Fitting an antibody to the Imm33 domain protein

A surface that mixes acidic side chains with exposed aromatic rings and polar loops poses an awkward chemical problem. A binder gains by covering the nonpolar parts, but any charged or polar group it strips of water along the way needs a new partner. That was the problem facing an antibody Fv designed against the immunity protein Imm33 domain-containing protein from Actinomycetes.

The target sequence was: MGTFDCIPRAGGCVVSKNVINGVAPVRWMVRHEPLNPMDNGWRVFSGIDTDEFIADPHNMAVVDYNTLCDIEPACIPVFALPAGSDIQLIIDDEGRRRWFDSNSGDELLF

The starting heavy and light chains were: VH: QITLKESGPTLVKPTQTLTLTCTFSGFKRLFGGTAISWIRQPPGKALEWLALIEWDDSTENNPSLKSRLTVTKDTSKNQVVLTMTNMDPVDTATYYCARSRSQRGFRYWGQGTLVTVSS VL: DIQMTQSPSSLSTSVGDRVTITCRASQGIKNGLAWYQQKPGKAPKLLIYEVLYLQSGVASRFSGSGSGTDFTFTISSLQPEDVATYFCQQRYSSPPTFGQGTKLEIK

The two are predicted to dock like this:
Amino acid sequence: MGTFDCIPRAGGCVVSKNVINGVAPVRWMVRHEPLNPMDNGWRVFSGIDTDEFIADPHNMAVVDYNTLCDIEPACIPVFALPAGSDIQLIIDDEGRRRWFDSNSGDELLF
Amino acid sequence: QITLKESGPTLVKPTQTLTLTCTFSGFKRLFGGTAISWIRQPPGKALEWLALIEWDDSTENNPSLKSRLTVTKDTSKNQVVLTMTNMDPVDTATYYCARSRSQRGFRYWGQGTLVTVSS
Amino acid sequence: DIQMTQSPSSLSTSVGDRVTITCRASQGIKNGLAWYQQKPGKAPKLLIYEVLYLQSGVASRFSGSGSGTDFTFTISSLQPEDVATYFCQQRYSSPPTFGQGTKLEIK
């Protein structure tokens, strides 16, 4: 799986080191306008990331989006959401991954 | 669309308790990392953050005022309530409720309500 | 508390000019900085968060830069509708604190 791109030319994203290092799962993501051609705009955080943690660039890693998808496959269907998207991942008691719009609270269905 | 609106008295006498209500709509619930804050602005002066309440009902007050402030939430009425005790003329300000997410600043604001504290 | 000091306190310039406003934090705040616009009688409007990200719907003539303690807000070409007070806010450490503002006027 790690040598196979689920999303061709998906670009790079910025991910909390708590997610990358397996300390905590993906909890929410936002999509900014890309900063450069290699950046797809996605910024990805864990549920334990404080404002202080996130504000420090040393706590974040730039990775290929497919690397993120290897860690959390629920990130695959949300890749194409537009810039300005702000979403939260809830894992229910049965382990199901459900995405919600952070602003409205509406569930996103794919 | 997400909206916030402040309501409450516009005139309060010194030593009285101020109660302000923020009524919100356009979202079903607050999610983790989301908070409703109270922020005030004295005429011609800088904004001052007062307090917040998070989706899980945890609260935080500005340390400089913390014993005077209580924030509660009634999700069934879509309301957040600020109580501020022992009002003084220096507390005259426009009071706002605002919604933020972690690291995103205060994107959504009510239009504000001016509270004047005078004898 | 982290104090935010803005410079200048007021600024008068011409339509089309480049405007630069600075904000200094009393201690390091990493990238935990936002910029707001406020017109008389109105609530603040978020323009920029995390130093450099434009809020959705904000004109591209607005930008931010800096890190640590020293931050800059720029309007590349001043428009008449940009007359307002601008201020920074740190969100790195509680309580979040605001600069006292820069009043921007057109000559």

All structures and binding effects here were computed, and it would take experiments to confirm them. Residues are numbered sequentially along each chain, not by an antibody scheme, and antibody residues are labelled heavy or light. Each step edited the best design so far, called the parent sequence, and was compared with it.

Step 1 combined heavy R29M with light Y92M, and the design ranked lower. Light Y92 had hydrogen-bonded to target E52 and rested against target A55, while heavy R29 only grazed the surface. The variant could not be placed reliably on the target, so losing the tyrosine's contacts was only a possible cause.

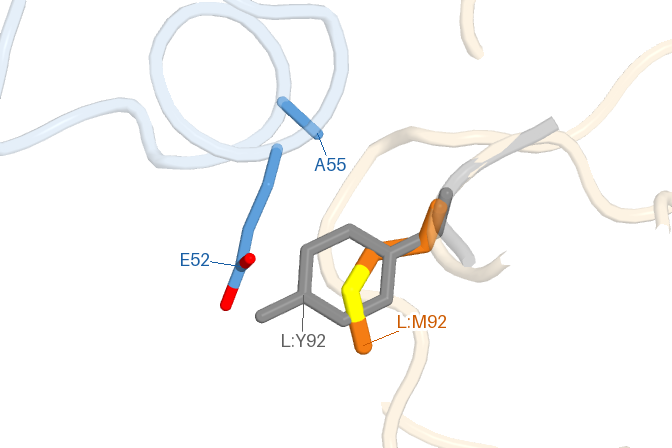
Light Y92M beside target E52 and A55, with the old side chain in gray, the new one in orange and target residues in blue. Dashes in these pictures mark polar contacts in a single prediction; a bond that most other predictions lack is treated as absent in the text.

Step 2 made heavy Q103F and light N31L, and the modelled interface improved. The heavy glutamine, in CDR-H3, had touched target D51 and I54. Phenylalanine spread across target W28, V30, H32, F45 and I54, with a backbone hydrogen bond to target D51. A ring plausibly suited this largely nonpolar patch better than an amide did. Light L31 kept the backbone bond to target A55, and both edits entered the parent sequence.

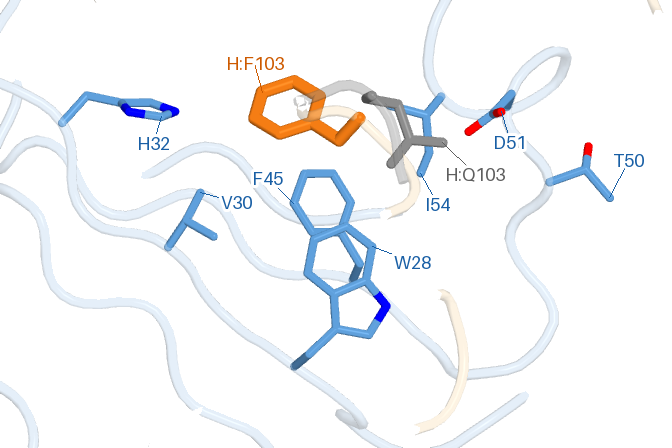
Heavy Q103F among target W28, V30, H32, F45, D51 and I54.

In step 3, the predicted effect of heavy G32V alone was positive. Valine preserved glycine's backbone hydrogen bond to target Q88 and added packing against target R27, while neighbouring heavy F31 reached target S102. Some contacts with target H32 disappeared, but filling empty space, and perhaps stiffening the loop, apparently mattered more. The edit was kept.

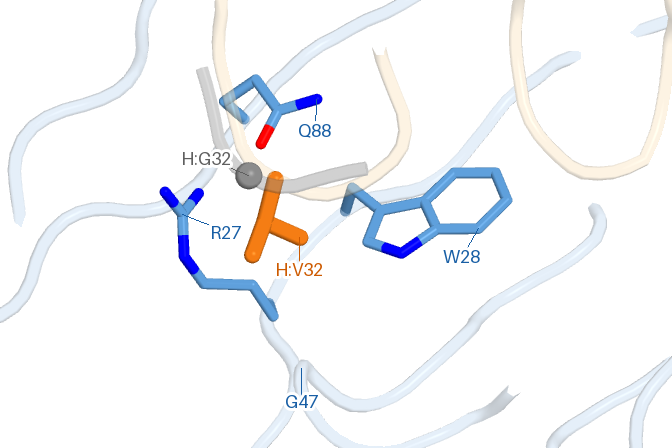
Heavy G32V with target R27, W28, G47 and Q88.

Step 4 paired heavy R107F with light Y49W and ranked far lower. Heavy position 107 stayed at the fringe of target N103, and the light tryptophan gained contact with target V30. However, heavy S102 lost its hydrogen bond to target D51, and heavy F103 left target R43. The new rings may have disturbed CDR-H3, and neither was retained.

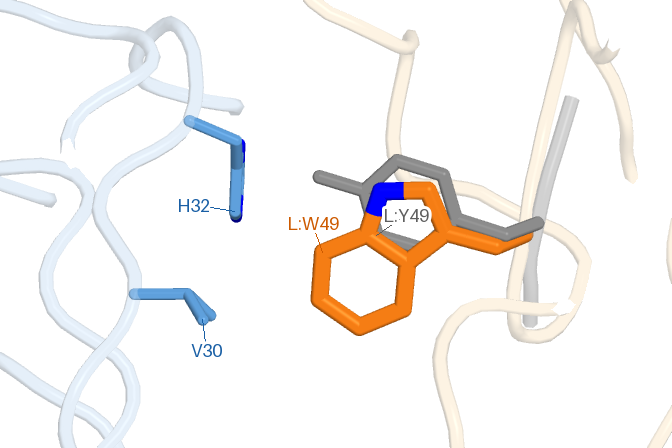
Light Y49W near target V30 and H32.

With heavy F31Y and light Y53I in step 5, the modelled interface deteriorated sharply. Heavy F31 had nestled among target Q88, I90, F100, S102 and G105, where an added hydroxyl might be hard to accommodate. Light Y53 had covered target H32 and L35 and hydrogen-bonded to target R43. No dependable structure emerged to separate the edits, and both were dropped.

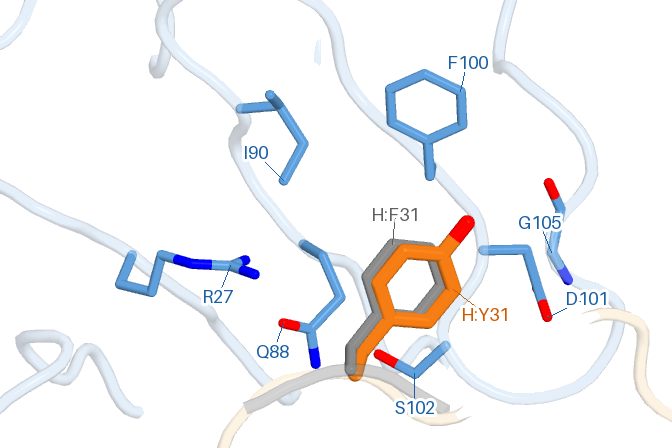
Heavy F31Y among target Q88, I90, F100, S102 and G105.

Step 6, light K30Y, was expected to give a weaker binder. Tyrosine still lay against target A55 and D56 and extended to target P57, but it gave up lysine's salt bridge with target D56. Some heavy-chain contacts also faded. Extra packing seemed a poor trade for a complementary charge, so lysine stayed.

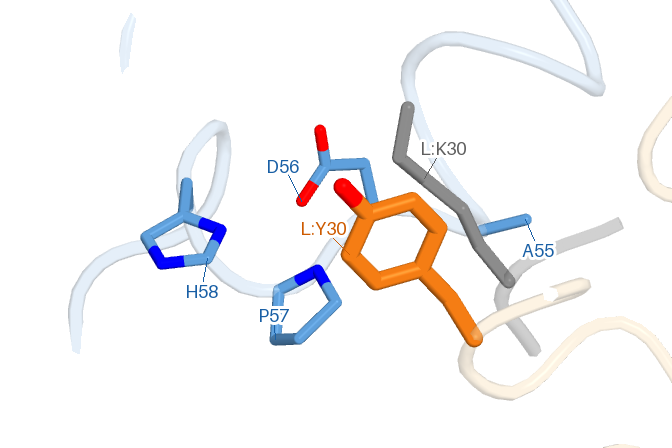
Light K30Y alongside target A55, D56, P57 and H58.

Step 7 introduced heavy F27Y and light G32E, with a strongly negative predicted effect. Heavy F27 had leaned on target S104, and light G32 had just brushed target A55. Glutamate might have brought unwelcome bulk and charge near an acidic stretch, but the discarded variant's placement was too uncertain to tell.

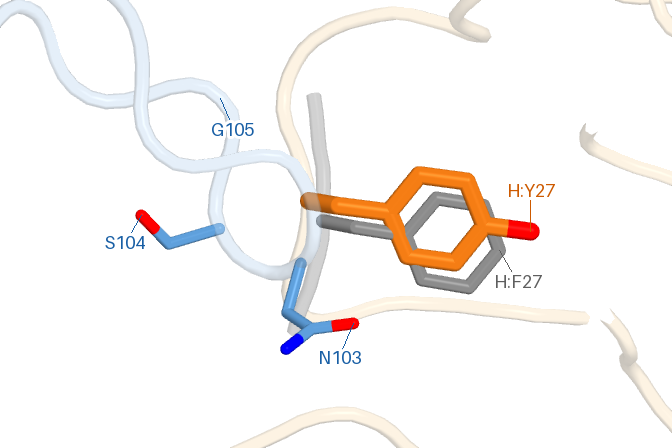
Heavy F27Y next to target N103, S104 and G105.

In step 8, heavy S100R and heavy S102L together ranked higher. Leucine exchanged serine's hydrogen bond to target D51 for packing on that residue, while staying against target W28. Target D51 also gained a backbone bond from heavy F103 and packing from light R91. The new arginine scarcely reached this aspartate, though its charge may have helped at a distance. The pair was carried forward.

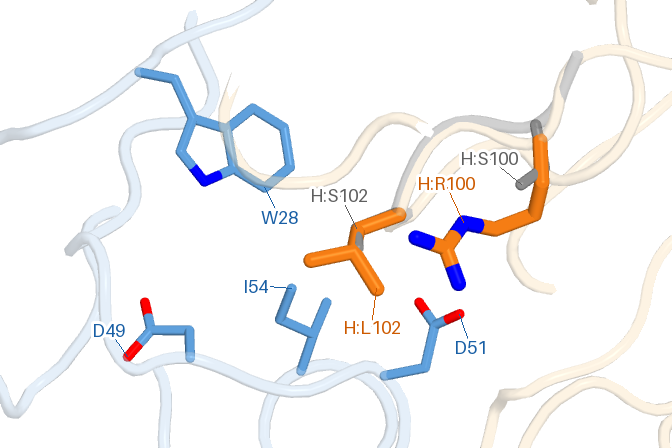
Heavy S102L and S100R with target W28, D49, D51 and I54.

Step 9 tried light R91M with light Y92R, and the result was expected to be a much weaker binder. Light R91 had formed a salt bridge with target D51, and light Y92 had covered target E52 and A55. Moving the positive charge along by a residue evidently did not replace that arrangement. The model found no convincing binding position, and the parent sequence stood.

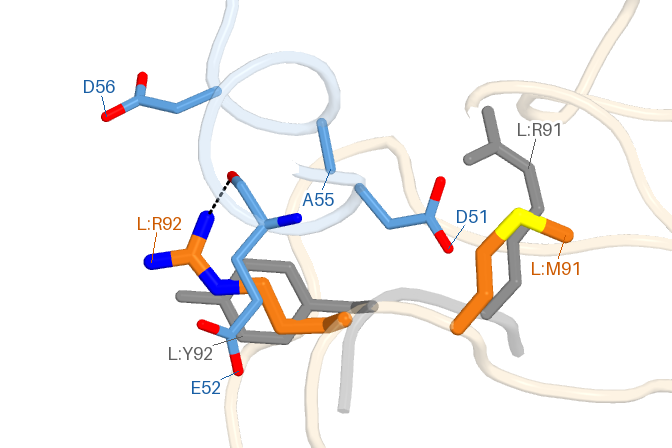
Light Y92R and R91M facing target D51, E52, A55 and D56.

The predicted effect of step 10, light Y53G with light S56Y, was negative. Glycine gave up the tyrosine's contacts with target L35 and R43 and hardly met target H32. Light Y56 found new packing on target A83 and G84, but this apparently could not compensate, and the pair was set aside.

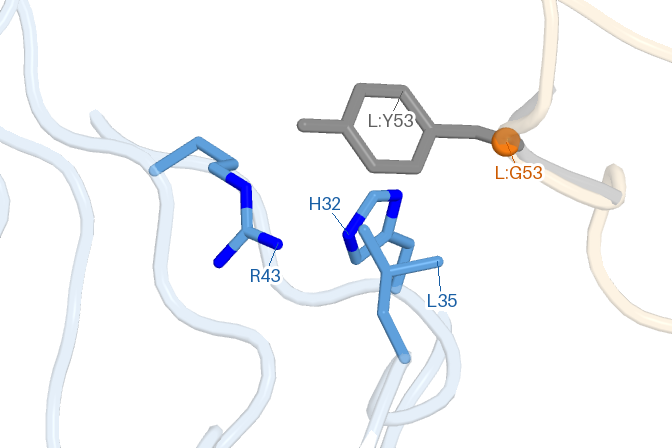
Light Y53G with target H32, L35 and R43.

Step 11, light E50V plus light Y53E, ranked far lower. Light E50 had only skimmed target I54 and A55, whereas light Y53 had lain over target H32, L35 and R43. A carboxylate would probably cover leucine poorly, even with an arginine nearby, although no trustworthy complex was available to check this. Neither edit was kept.

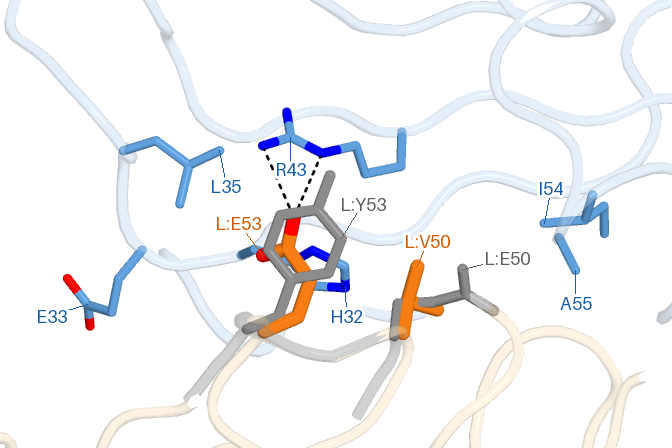
Light Y53E and E50V near target H32, L35, R43, I54 and A55.

Step 12 joined heavy T34I to light Y53I, giving what was expected to be a stronger binder. Heavy I34 reached target S102, where threonine had made no lasting contact, and heavy R104 gained a salt bridge with target D86. Light I53 lost the hydrogen bond to target R43 but still covered target H32 and L35, suggesting that nonpolar bulk was enough there. This became the parent sequence, and it made heavy F31Y the likelier culprit in step 5.

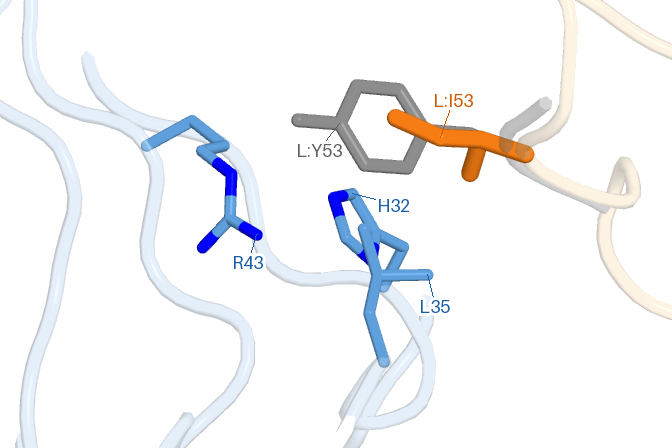
Light Y53I beside target H32, L35 and R43.

Under heavy F103Q and light Y92D in step 13, the modelled interface deteriorated badly. Glutamine held on to target F45, I54 and D51 but left target W28, V30 and R43 uncovered by that side chain. The light aspartate made little contact and put a negative charge near target E52. Either could have contributed, and both were rejected.

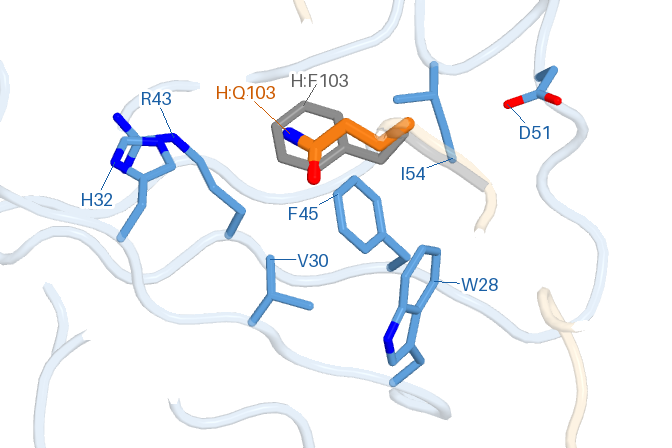
Heavy F103Q among target W28, V30, R43, F45, D51 and I54.

Step 14 made heavy R29L and light L31N and ranked about level, leaving the parent sequence unchanged. Heavy position 29 had little contact either way, and light N31 kept the backbone bond to target A55 while losing target P57. Heavy K28 shifted its backbone bond from target S104 to N103 and lost its salt bridge with target D106. Such a painless reversal hinted that heavy Q103F had supplied most of the gain in step 2.

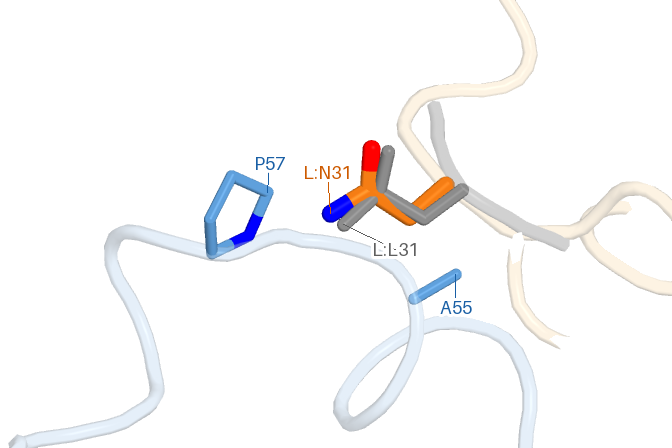
Light L31N next to target A55 and P57.

For light Y49S and light L52V in step 15, the predicted effect was strongly negative. Light L52 had packed against target L35, and light Y49 had lightly touched target H32. Neither smaller replacement held a contact. Heavy R100 gained a salt bridge with target D51, but heavy R104 lost its own with target D86. The larger residues, which may have helped seat both chains, remained.

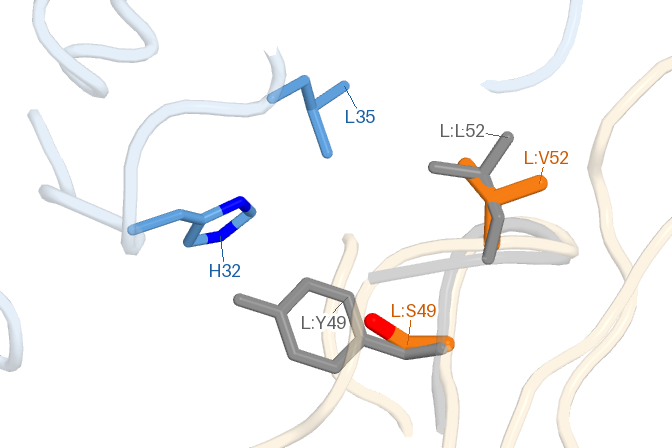
Light L52V and Y49S near target H32 and L35.

Step 16 brought heavy R99P and heavy Y108L, and the design ranked much lower. Heavy R99 had hydrogen-bonded to target N103 and the backbone of target S102. Proline could donate neither bond and may have bent CDR-H3, since heavy R101 also came away from target W28. Heavy position 108 lost only a faint touch on target N103. The pair was discarded.

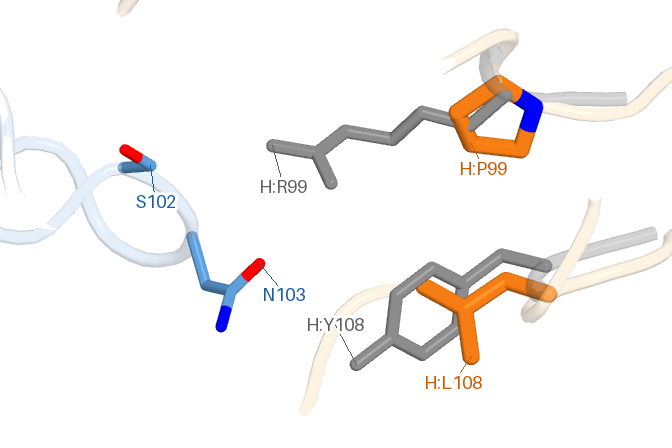
Heavy R99P and Y108L with target S102 and N103.

Step 17, heavy R29V with heavy L102W, was expected to produce a far weaker binder. Heavy R29 was peripheral and had tolerated leucine, while heavy L102 sat against target W28 and D51. Crowding by tryptophan was therefore the more plausible cause, though the complex could not be modelled with confidence. The parent sequence was retained.

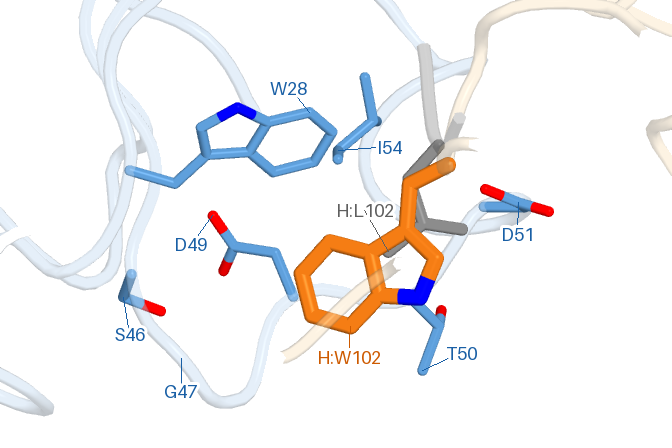
Heavy L102W among target W28, D49, T50, D51 and I54.

Step 18 combined heavy F27Y and light Y92K, and it ranked far lower. The heavy tyrosine settled against target S104, while the light lysine kept contact with target E52, added a salt bridge to it and reached target A55. Only the packing of light K30 on target A55 was lost, so the contacts did not explain the drop. Neither edit was adopted.

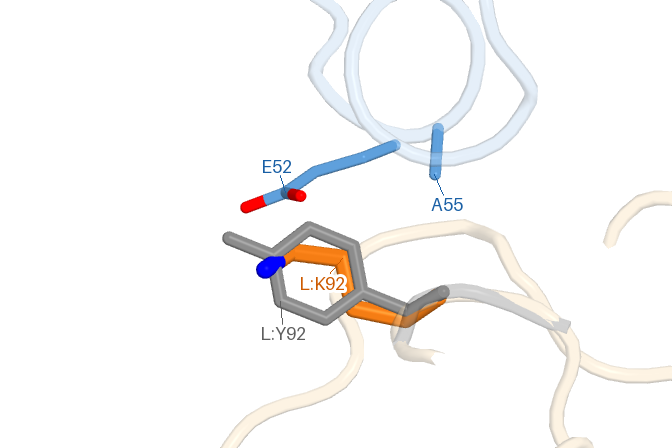
Light Y92K beside target E52 and A55.

The best design was the one from step 12, carrying heavy G32V, T34I, S100R, S102L and Q103F with light N31L and Y53I. It ranked far higher than the start, and its interface was predicted with confidence.

Its sequences were: VH: QITLKESGPTLVKPTQTLTLTCTFSGFKRLFVGIAISWIRQPPGKALEWLALIEWDDSTENNPSLKSRLTVTKDTSKNQVVLTMTNMDPVDTATYYCARRRLFRGFRYWGQGTLVTVSS VL: DIQMTQSPSSLSTSVGDRVTITCRASQGIKLGLAWYQQKPGKAPKLLIYEVLILQSGVASRFSGSGSGTDFTFTISSLQPEDVATYFCQQRYSSPPTFGQGTKLEIK

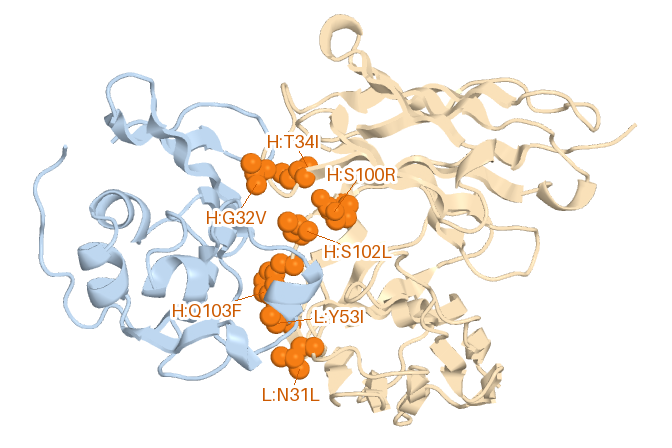
The whole final complex, with the target in pale blue, the antibody in pale orange and side chains that differ from the start as orange spheres.

Overall, the predictions favored a nonpolar centre, with phenylalanine at heavy 103 over target W28, V30, F45 and I54, and leucine beside it at heavy 102. In CDR-H1 they favored phenylalanine at heavy 31 and branched nonpolar residues at heavy 32 and 34, though valine at heavy 32 was the only gain tested alone. Target H32 and L35 appeared to want substantial nonpolar side chains at light 52 and 53.

Around that centre, the predictions favored positive charges facing the target's acids: heavy K28 at target D106, heavy R101 and R104 at target D86, light R91 at target D51 and light K30 near target D56. They also favored keeping heavy R99 as a hydrogen-bond donor. Every variant that replaced heavy F27, light Y49 or light Y92 ranked lower, although always alongside another edit. With the same caution, the changes to avoid were new acids in the light-chain loops, tyrosine at heavy 31, proline at heavy 99, tryptophan at heavy 102, and side chains too short to reach target L35.